Interviewer: What is the target?

Designer: Bile acid 7-alpha dehydratase from Actinomycetes, possibly just one domain of it. The site spans strands, loops and helices, mixing hydrophobic and polar side chains. Every structure and binding outcome we discuss is computed, not measured.

Interviewer: The target sequence is: MDLAAIEDVRRLKYRYFRTLDLKLWDEFADTLAEDAVGRYGTHALGEPLVFEGRAAITEFMRANLGPAIVTVHIAHHPEITVDGDTATGSWAFEDTVIATEFGALIRGAGYYSDRYRRDADGNWRIVETGYRRIYESSQSLADTPSFALLSNMWATPTGQ

The starting design, a 63-residue minibinder, is: MEEKIEELEELLEKVIENHNLSDAKEAFKLIKEMEEDGDPDDDEKEYLRFIKIIIIFMVLSPH

Here is the predicted structure of the unmutated complex.
């Protein structure tokens, strides 16, 4: 068991979600191999959305997760298997999306199934990532008027 | 309402094809106009509610 590689893969997945949530797109892209494949499923599509390549994945996230879209992803319970310069990981995850322009609060949870590769520069990167949701849900903010988004770190303050 | 439904279906096709936030915002703007100005019947209200849910999950759920 290569505990150092397991820790490196653990930190890689944490960096993927941190940079996604903090909209740090250059750092987000660096968590992905150039040839990475992302499979992002939702029951509304029937089949997962499949993005081929670091650039396509990053552009999709950047285009859809602008300042008005608040996300938080939490990853837990990794089961990571390392075999030389390759690894696989299973992760429980949950997420929250707040999109006030759409009047929606979205929550879900499921499991990511990932593959990783240690590149020639010595860094681990994601080569395949995808998930299956146990559940996903939407709450209408119009139907729950007591909900108030009290802060959004991306909001432009009036007195800046 | 018939012309608005056609326009909405065209926007929905763009959302399905492109999965981008700007098309989804345009569709939601149109749906809001249809809800406020179009005097939808109960079936039309349910259709619009369902379309909003579909758009939200297509654009905001994958990641």
């Amino acid at each position: 068991m290569d505990l150092a590689a397991i820790e490196d893969v653990r930190r890689l997945k944490y960096r993927y979600f941190r940079t996604l949530d903090l909209k740090l797109w250059d750092e987000f892209a660096d968590t992905l191999a150039e040839d990475a494949v992302g499979r992002y499923g939702t029951h509304a599509l029937g089949e997962p959305l499949v993005f081929e390549g670091r650039a396509a994945i990053t552009e999709f996230m950047r285009a859809n997760l602008g300042p008005a879209i608040v996300t938080v992803h939490i990853a837990h319970h990794p089961e990571i298997t390392v075999d030389g310069d390759t690894a696989t990981g299973s992760w429980a995850f949950e997420d929250t999306v707040i999109a006030t322009e759409f009047g929606a609060l979205i929550r879900g949870a499921g499991y990511y199934s990932d593959r990783y590769r240690r590149d020639a520069d010595g860094n681990w990167r994601i080569v395949e990532t995808g998930y299956r949701r146990i559940y996903e849900s939407s709450q209408s903010l119009a139907d729950t008027p007591s909900f108030a988004l009290l802060s959004n770190m991306w909001a432009t303050p009036t007195g800046q | 309402m018939e012309e608005k439904i056609e326009e909405l279906e065209e926007l929905l096709e763009k959302v399905i094809e492109n999965h981008n936030l700007s098309d989804a915002k345009e569709a939601f703007k149109l749906i809001k106009e249809m809800e406020e100005d179009g005097d939808p019947d109960d079936d039309e209200k349910e259709y619009l509610r369902f379309i909003k849910i579909i758009i939200i999950f297509m654009v905001l759920s994958p990641h």

Substitutions always refer to the binder, and the baseline is the best design so far. First comes S61T. In the binder's tail, S61 hydrogen-bonds to target E136 and, through backbone, to Y131 and R133. Better, worse or a tie?

Designer: A predicted tie. Threonine keeps the backbone bonds and trades the E136 bond for contact with target I106, perhaps an even exchange.

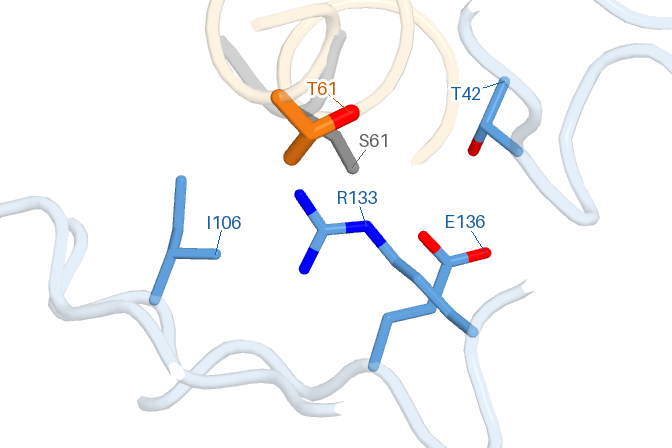
S61T near target T42, I106, R133 and E136, with the old side chain gray, the new one orange and target residues blue. Throughout, dashed lines are the polar contacts of just the one model drawn; the text counts only contacts that most of the models share.

Interviewer: Next, I56K with L60E. I56, in the third helix, touches target F102, A104 and I106; L60, in the tail, touches I69, F102 and I106. Gain or loss?

Designer: A large predicted loss, with no reliable bound arrangement emerging. Burying charges against that hydrophobic patch is probably costly, though either substitution could be responsible.

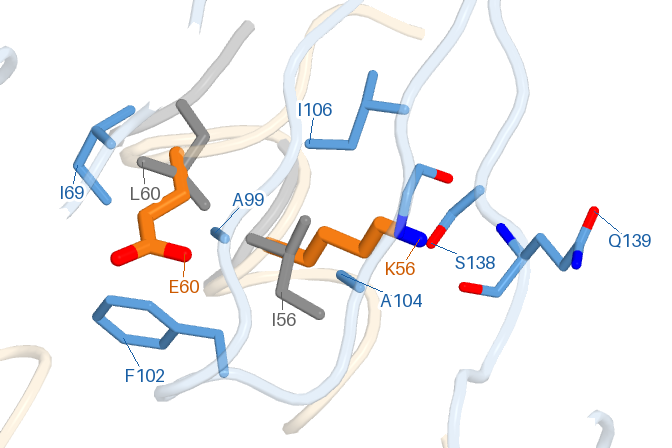
I56K and L60E laid onto the earlier design's pose, near target I69, F102, A104 and I106.

Interviewer: L21, in the second helix, contacts target N64, I69 and F102, while P62 meets Y40, L49 and F60. Should we expect L21T with P62F to improve binding?

Designer: No, expect no meaningful change. Phenylalanine also reaches target G41, T42 and L45, but threonine loses I69 and F102, and binder S61 loses its E136 bond. These may cancel.

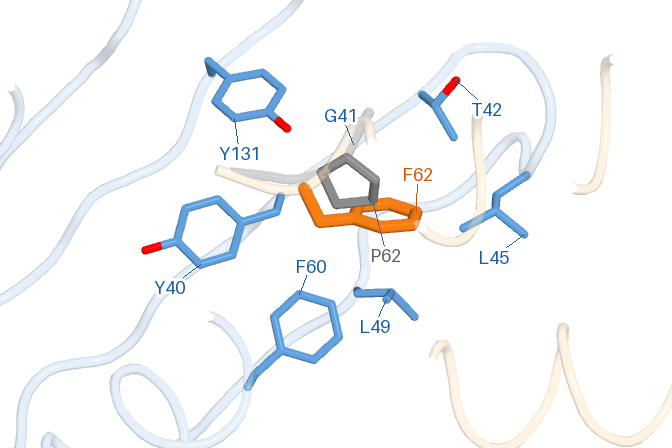
P62F among target Y40, G41, T42, L45, L49 and F60.

Interviewer: Now H19M, I56Q and V59L. H19, in a loop, touches target L49; it and V59 make backbone hydrogen bonds to N64. I56 covers the hydrophobic patch. Does this weaken binding?

Designer: No, predicted binding looks unaffected. Methionine preserves the histidine's contacts, while L59 only grazes target F60 and N64. Q56 keeps A104 and bonds to S138, so this position seems able to take a neutral polar group.

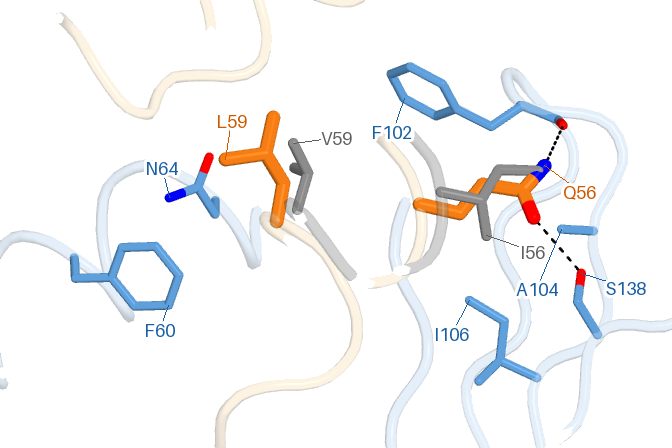
I56Q and V59L with target F60, N64, F102, A104, I106 and S138.

Interviewer: N20 just brushes target N64, and I54 has no lasting contact. Is the N20D, I54L variant a downgrade?

Designer: No, a lateral move in the predictions. D20 still brushes N64 and L54 skims target L45, probably too lightly to matter.

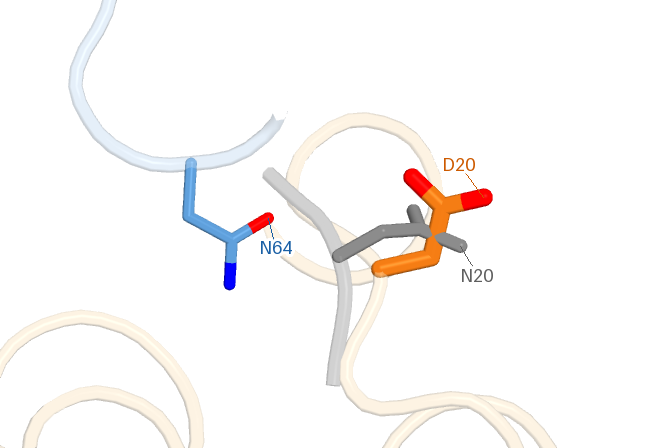
N20D beside target N64.

Interviewer: F57, in the third helix, lies against target E136, S137 and S138. How would you tag F57L?

Designer: As a computed tie. Leucine touches target L45 and E136, so the aromatic ring appears dispensable beside this polar stretch.

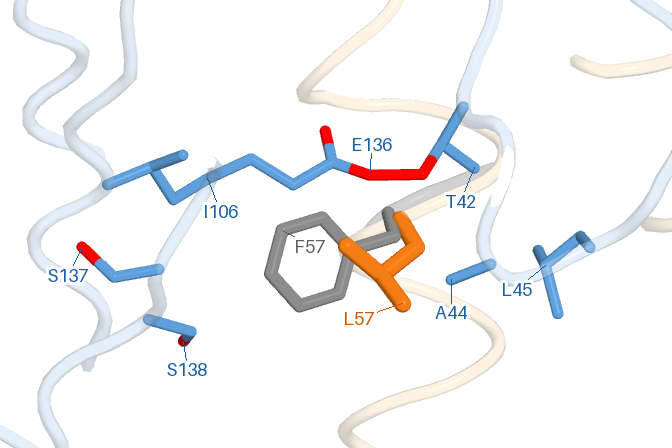
F57L near target L45, E136, S137 and S138.

Interviewer: Take I54Q with F57Q, replacing the isoleucine without a partner and that same phenylalanine. Gain or loss?

Designer: A predicted gain, and the new baseline. Q57 touches target A44 and hydrogen-bonds to E136, plausibly suiting that carboxylate better than a hydrocarbon does. Q54 makes no lasting contact, but we cannot rule out its contribution.

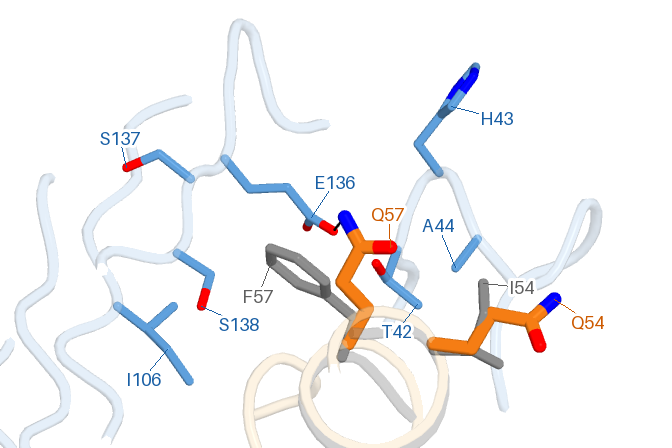
F57Q and I54Q with target A44, E136, S137 and S138.

Interviewer: Consider L21F, K25N and L60H. L21 has a backbone bond to target N64, K25 forms a salt bridge with E101, and both join L60 around F102. Should we expect improvement?

Designer: No, expect a decline. H60 hydrogen-bonds to target D95, R133 and E136 but leaves F102. F21 reaches A99 yet loses the N64 bond, and N25 gives up the salt bridge. The new polar bonds apparently cannot repay the combined losses.

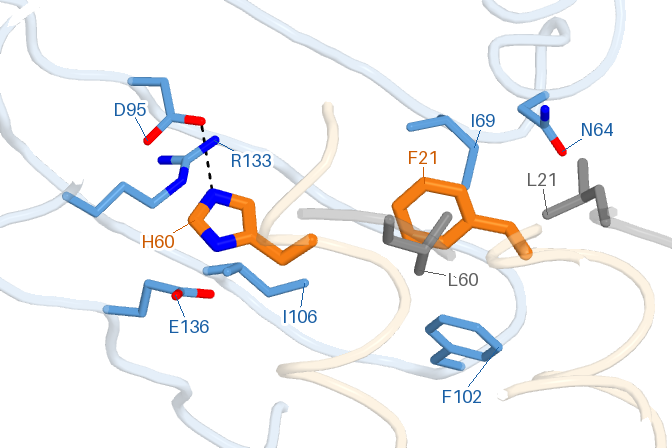
L60H and L21F with target N64, I69, D95, F102, R133 and E136.

Interviewer: What about L21V, S61T and P62L? L21 touches target N64, I69 and F102; S61 bonds to R133 and E136; P62 meets Y40, T42, L49 and F60. Is binding weakened?

Designer: No, it is predicted to strengthen, and all three carry forward. L62 adds target G41 and L45, T61 bonds to T42, Y131 and R133, and V21 keeps N64 and F102. Fuller packing at 62 may help, although phenylalanine reached the same residues in a variant that tied. S61T alone also tied, so the combination may matter.

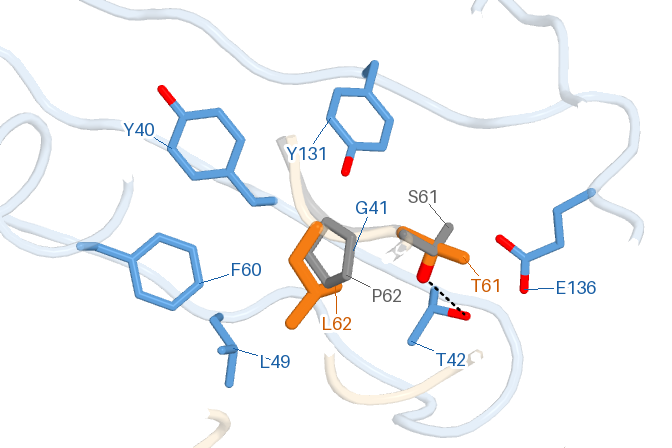
P62L and S61T with target Y40, G41, T42, L49, F60 and Y131.

Interviewer: K4, in the first helix, has no regular target contact. Is K4N a downgrade?

Designer: No, the predictions put it level. Asparagine also stays clear of the target. Binder T61 loses its T42 bond at no evident cost.

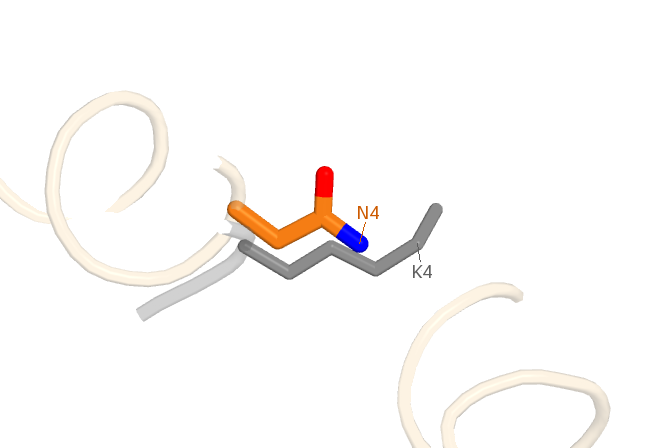
K4N, with no target residue close enough to draw.

Interviewer: D41 sits in a binder loop, also off the interface. Better, worse or a tie for D41T?

Designer: A predicted tie. Threonine finds no partner, and the bond from binder T61 to target T42 disappears again, suggesting it is marginal.

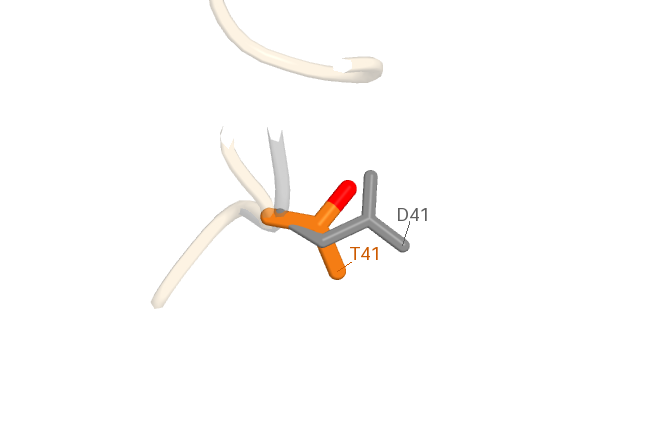
D41T, with no target residue within drawing range.

Interviewer: The terminal H63 touches target M61, L65 and H73, with hydrogen bonds to H73 and Y131. Is H63F a gain or a loss?

Designer: A gain in the predictions, so it joins the baseline. Phenylalanine nestles against target F60, N64 and L65 and keeps a backbone bond to H73, while binder L62 now bonds to Y131. This largely hydrophobic pocket seems to prefer a nonpolar ring, even at the price of histidine's side-chain bond.

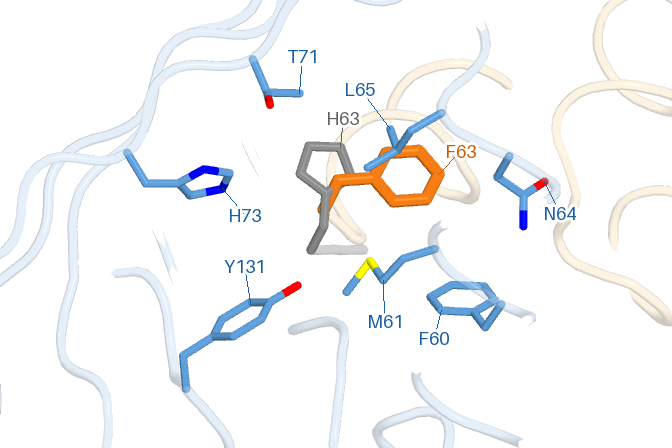
H63F among target F60, M61, N64, L65 and H73.

Interviewer: N20 skims target N64, L60 touches A99, F102 and I106, and L62 touches L49 and F60. Would N20Q, L60I and L62F improve things?

Designer: No, expect weaker binding. Q20 bonds to N64 and F62 adds target G41 and L45, but I60 loses A99. Isoleucine branches close to the backbone and may fit less well, though the variant does not isolate that effect.

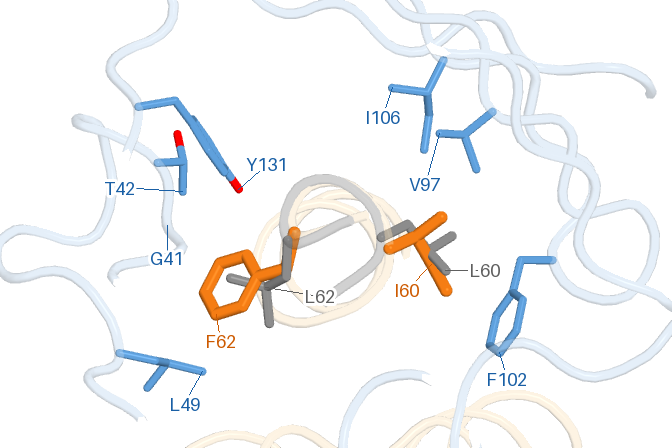
L62F and L60I with target G41, L49, F102, I106 and Y131.

Interviewer: K25 has its salt bridge to target E101 and touches F102, while I56 now contacts only I106. Does K25L with I56L weaken binding?

Designer: No, modelled binding strengthens, and both are kept. L25 rests against E101 and F102, and L56 shifts to F102 and A104. Enclosing F102 in hydrophobic side chains may be worth more than the salt bridge.

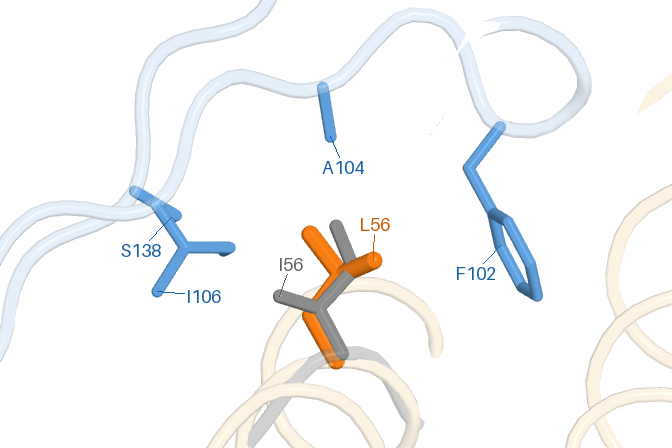
I56L near target F102, A104, I106 and S138.

Interviewer: E3 and E17, in the first helix, make no consistent target contact. Is E3L with E17R a downgrade?

Designer: No, a sideways step by prediction. Neither replacement engages the target, which probably explains why the altered charge matters so little.

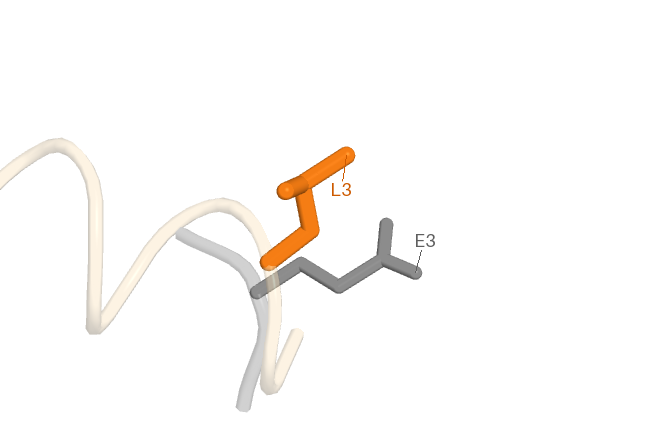
E3L, with no target residue near enough to show.

Interviewer: L56 touches target F102 and A104, and L60 touches A99, F102 and I106. How would you tag L56Q with L60V?

Designer: Predicted to be much worse. Q56 bonds to target S138 but leaves the hydrophobic patch, V60 loses A99, and binder Q57 loses its E136 bond. Glutamine at 56 was tolerated earlier alongside L60, so I suspect the shorter valine, or thinning both contacts at once.

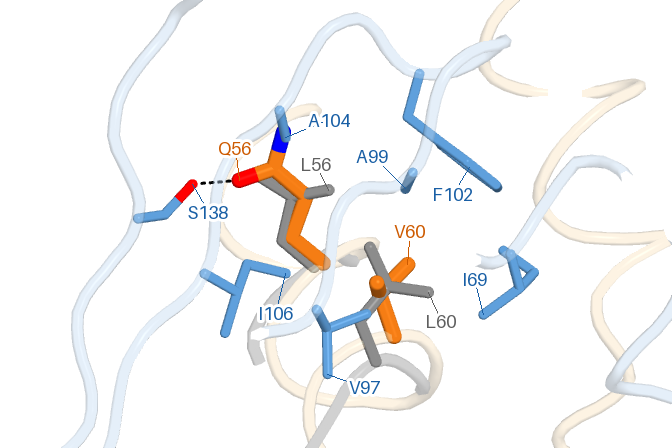
L60V and L56Q with target A99, F102, A104, I106 and S138.

Interviewer: Next are I5M, E46K and F63H. I5 and E46 lie off the interface; F63 contacts target F60, M61, N64 and L65. Gain or loss?

Designer: A predicted loss. Histidine makes hydrogen bonds to target H73, Y131 and R133 but gives up F60 and N64. The other substitutions touch nothing, and the result fits the preference for phenylalanine seen when 63 changed alone.

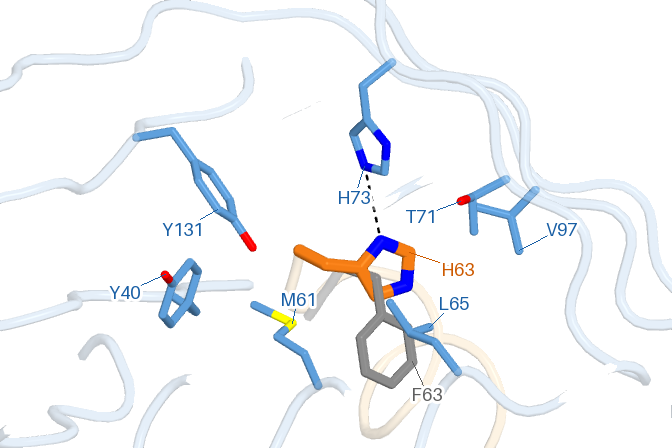
F63H among target M61, L65, H73, V97 and Y131.

Interviewer: N18 ends the first helix and K29 lies in the second, neither with a lasting target contact. Should we expect improvement from N18T with K29L?

Designer: Yes, improvement is expected, and both enter the baseline. T18 stays off the target and L29 only grazes E101, so the contacts do not explain the gain.

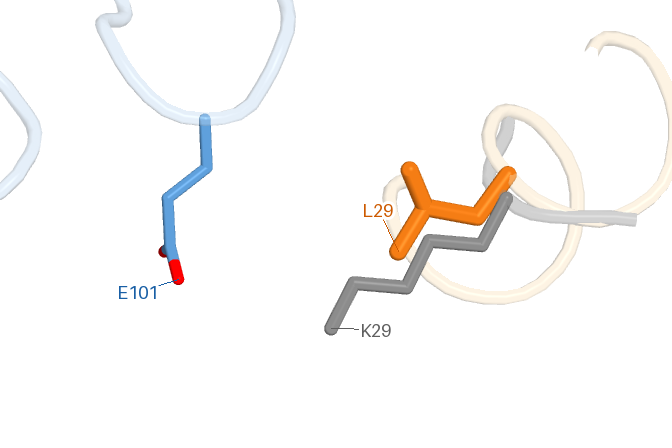
K29L beside target E101.

Interviewer: L56 lies against target F102 and A104, and F63 against F60, M61, N64 and L65. Does L56T with F63W weaken binding?

Designer: Yes, according to the predictions. Tryptophan additionally reaches target I69 and V97, but T56 swaps its patch for I106, and binder Q57 and L62 lose contacts. The larger ring may displace the tail, or threonine may cover too little.

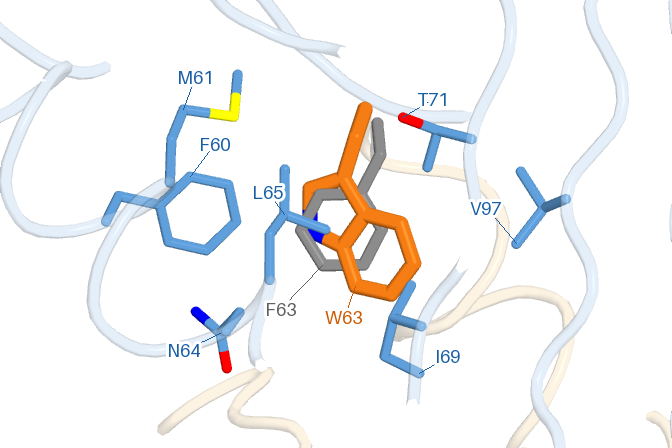
F63W among target F60, M61, N64, L65, I69 and V97.

Interviewer: Which design is best overall?

Designer: The one combining N18T, L21V, K25L, K29L, I54Q, I56L, F57Q, S61T, P62L and H63F. It is predicted to bind far better than the start, with a confidently modelled interface.

Its sequence is: MEEKIEELEELLEKVIETHNVSDALEAFLLIKEMEEDGDPDDDEKEYLRFIKIQILQMVLTLF

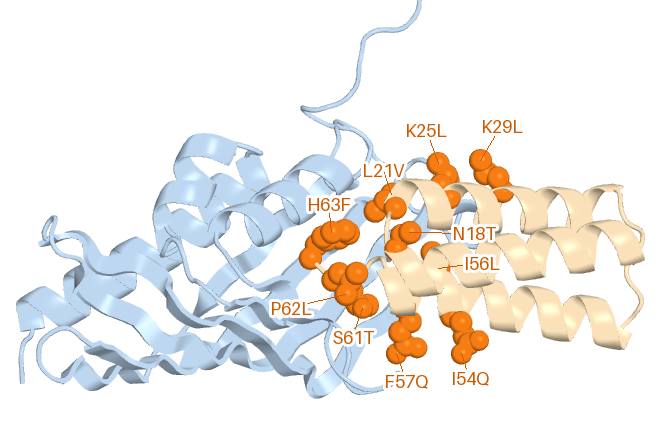
The final complex, with the target pale blue, the binder pale orange and side chains that differ from the start as orange spheres.

Interviewer: So what does this target want from a binder?

Designer: The predictions favor a hydrophobic collar around target F102, made from binder V21, A24, L25, F28, L56 and L60. Leucine looks best at 60, where it also reaches A99 and I106. Every variant replacing it fell behind, though each carried other substitutions.

In the tail, they favor leucine at 62 against target Y40, L49 and F60, and phenylalanine at 63 against F60, M61, N64 and L65, the one gain traced to a single substitution. Polar anchors complete the fit: binder Q57 bonds to target E136, N20 and the backbone of V21 to N64, and the tail's backbone to H73, Y131 and R133.

They argue against charging 56 and 60 together, shrinking 60, or trading hydrophobic contact for extra hydrogen bonds at 60 or 63. Bulkier rings at 62 and 63 bring no predicted advantage in the combinations tried, and substitutions away from the interface mostly change little.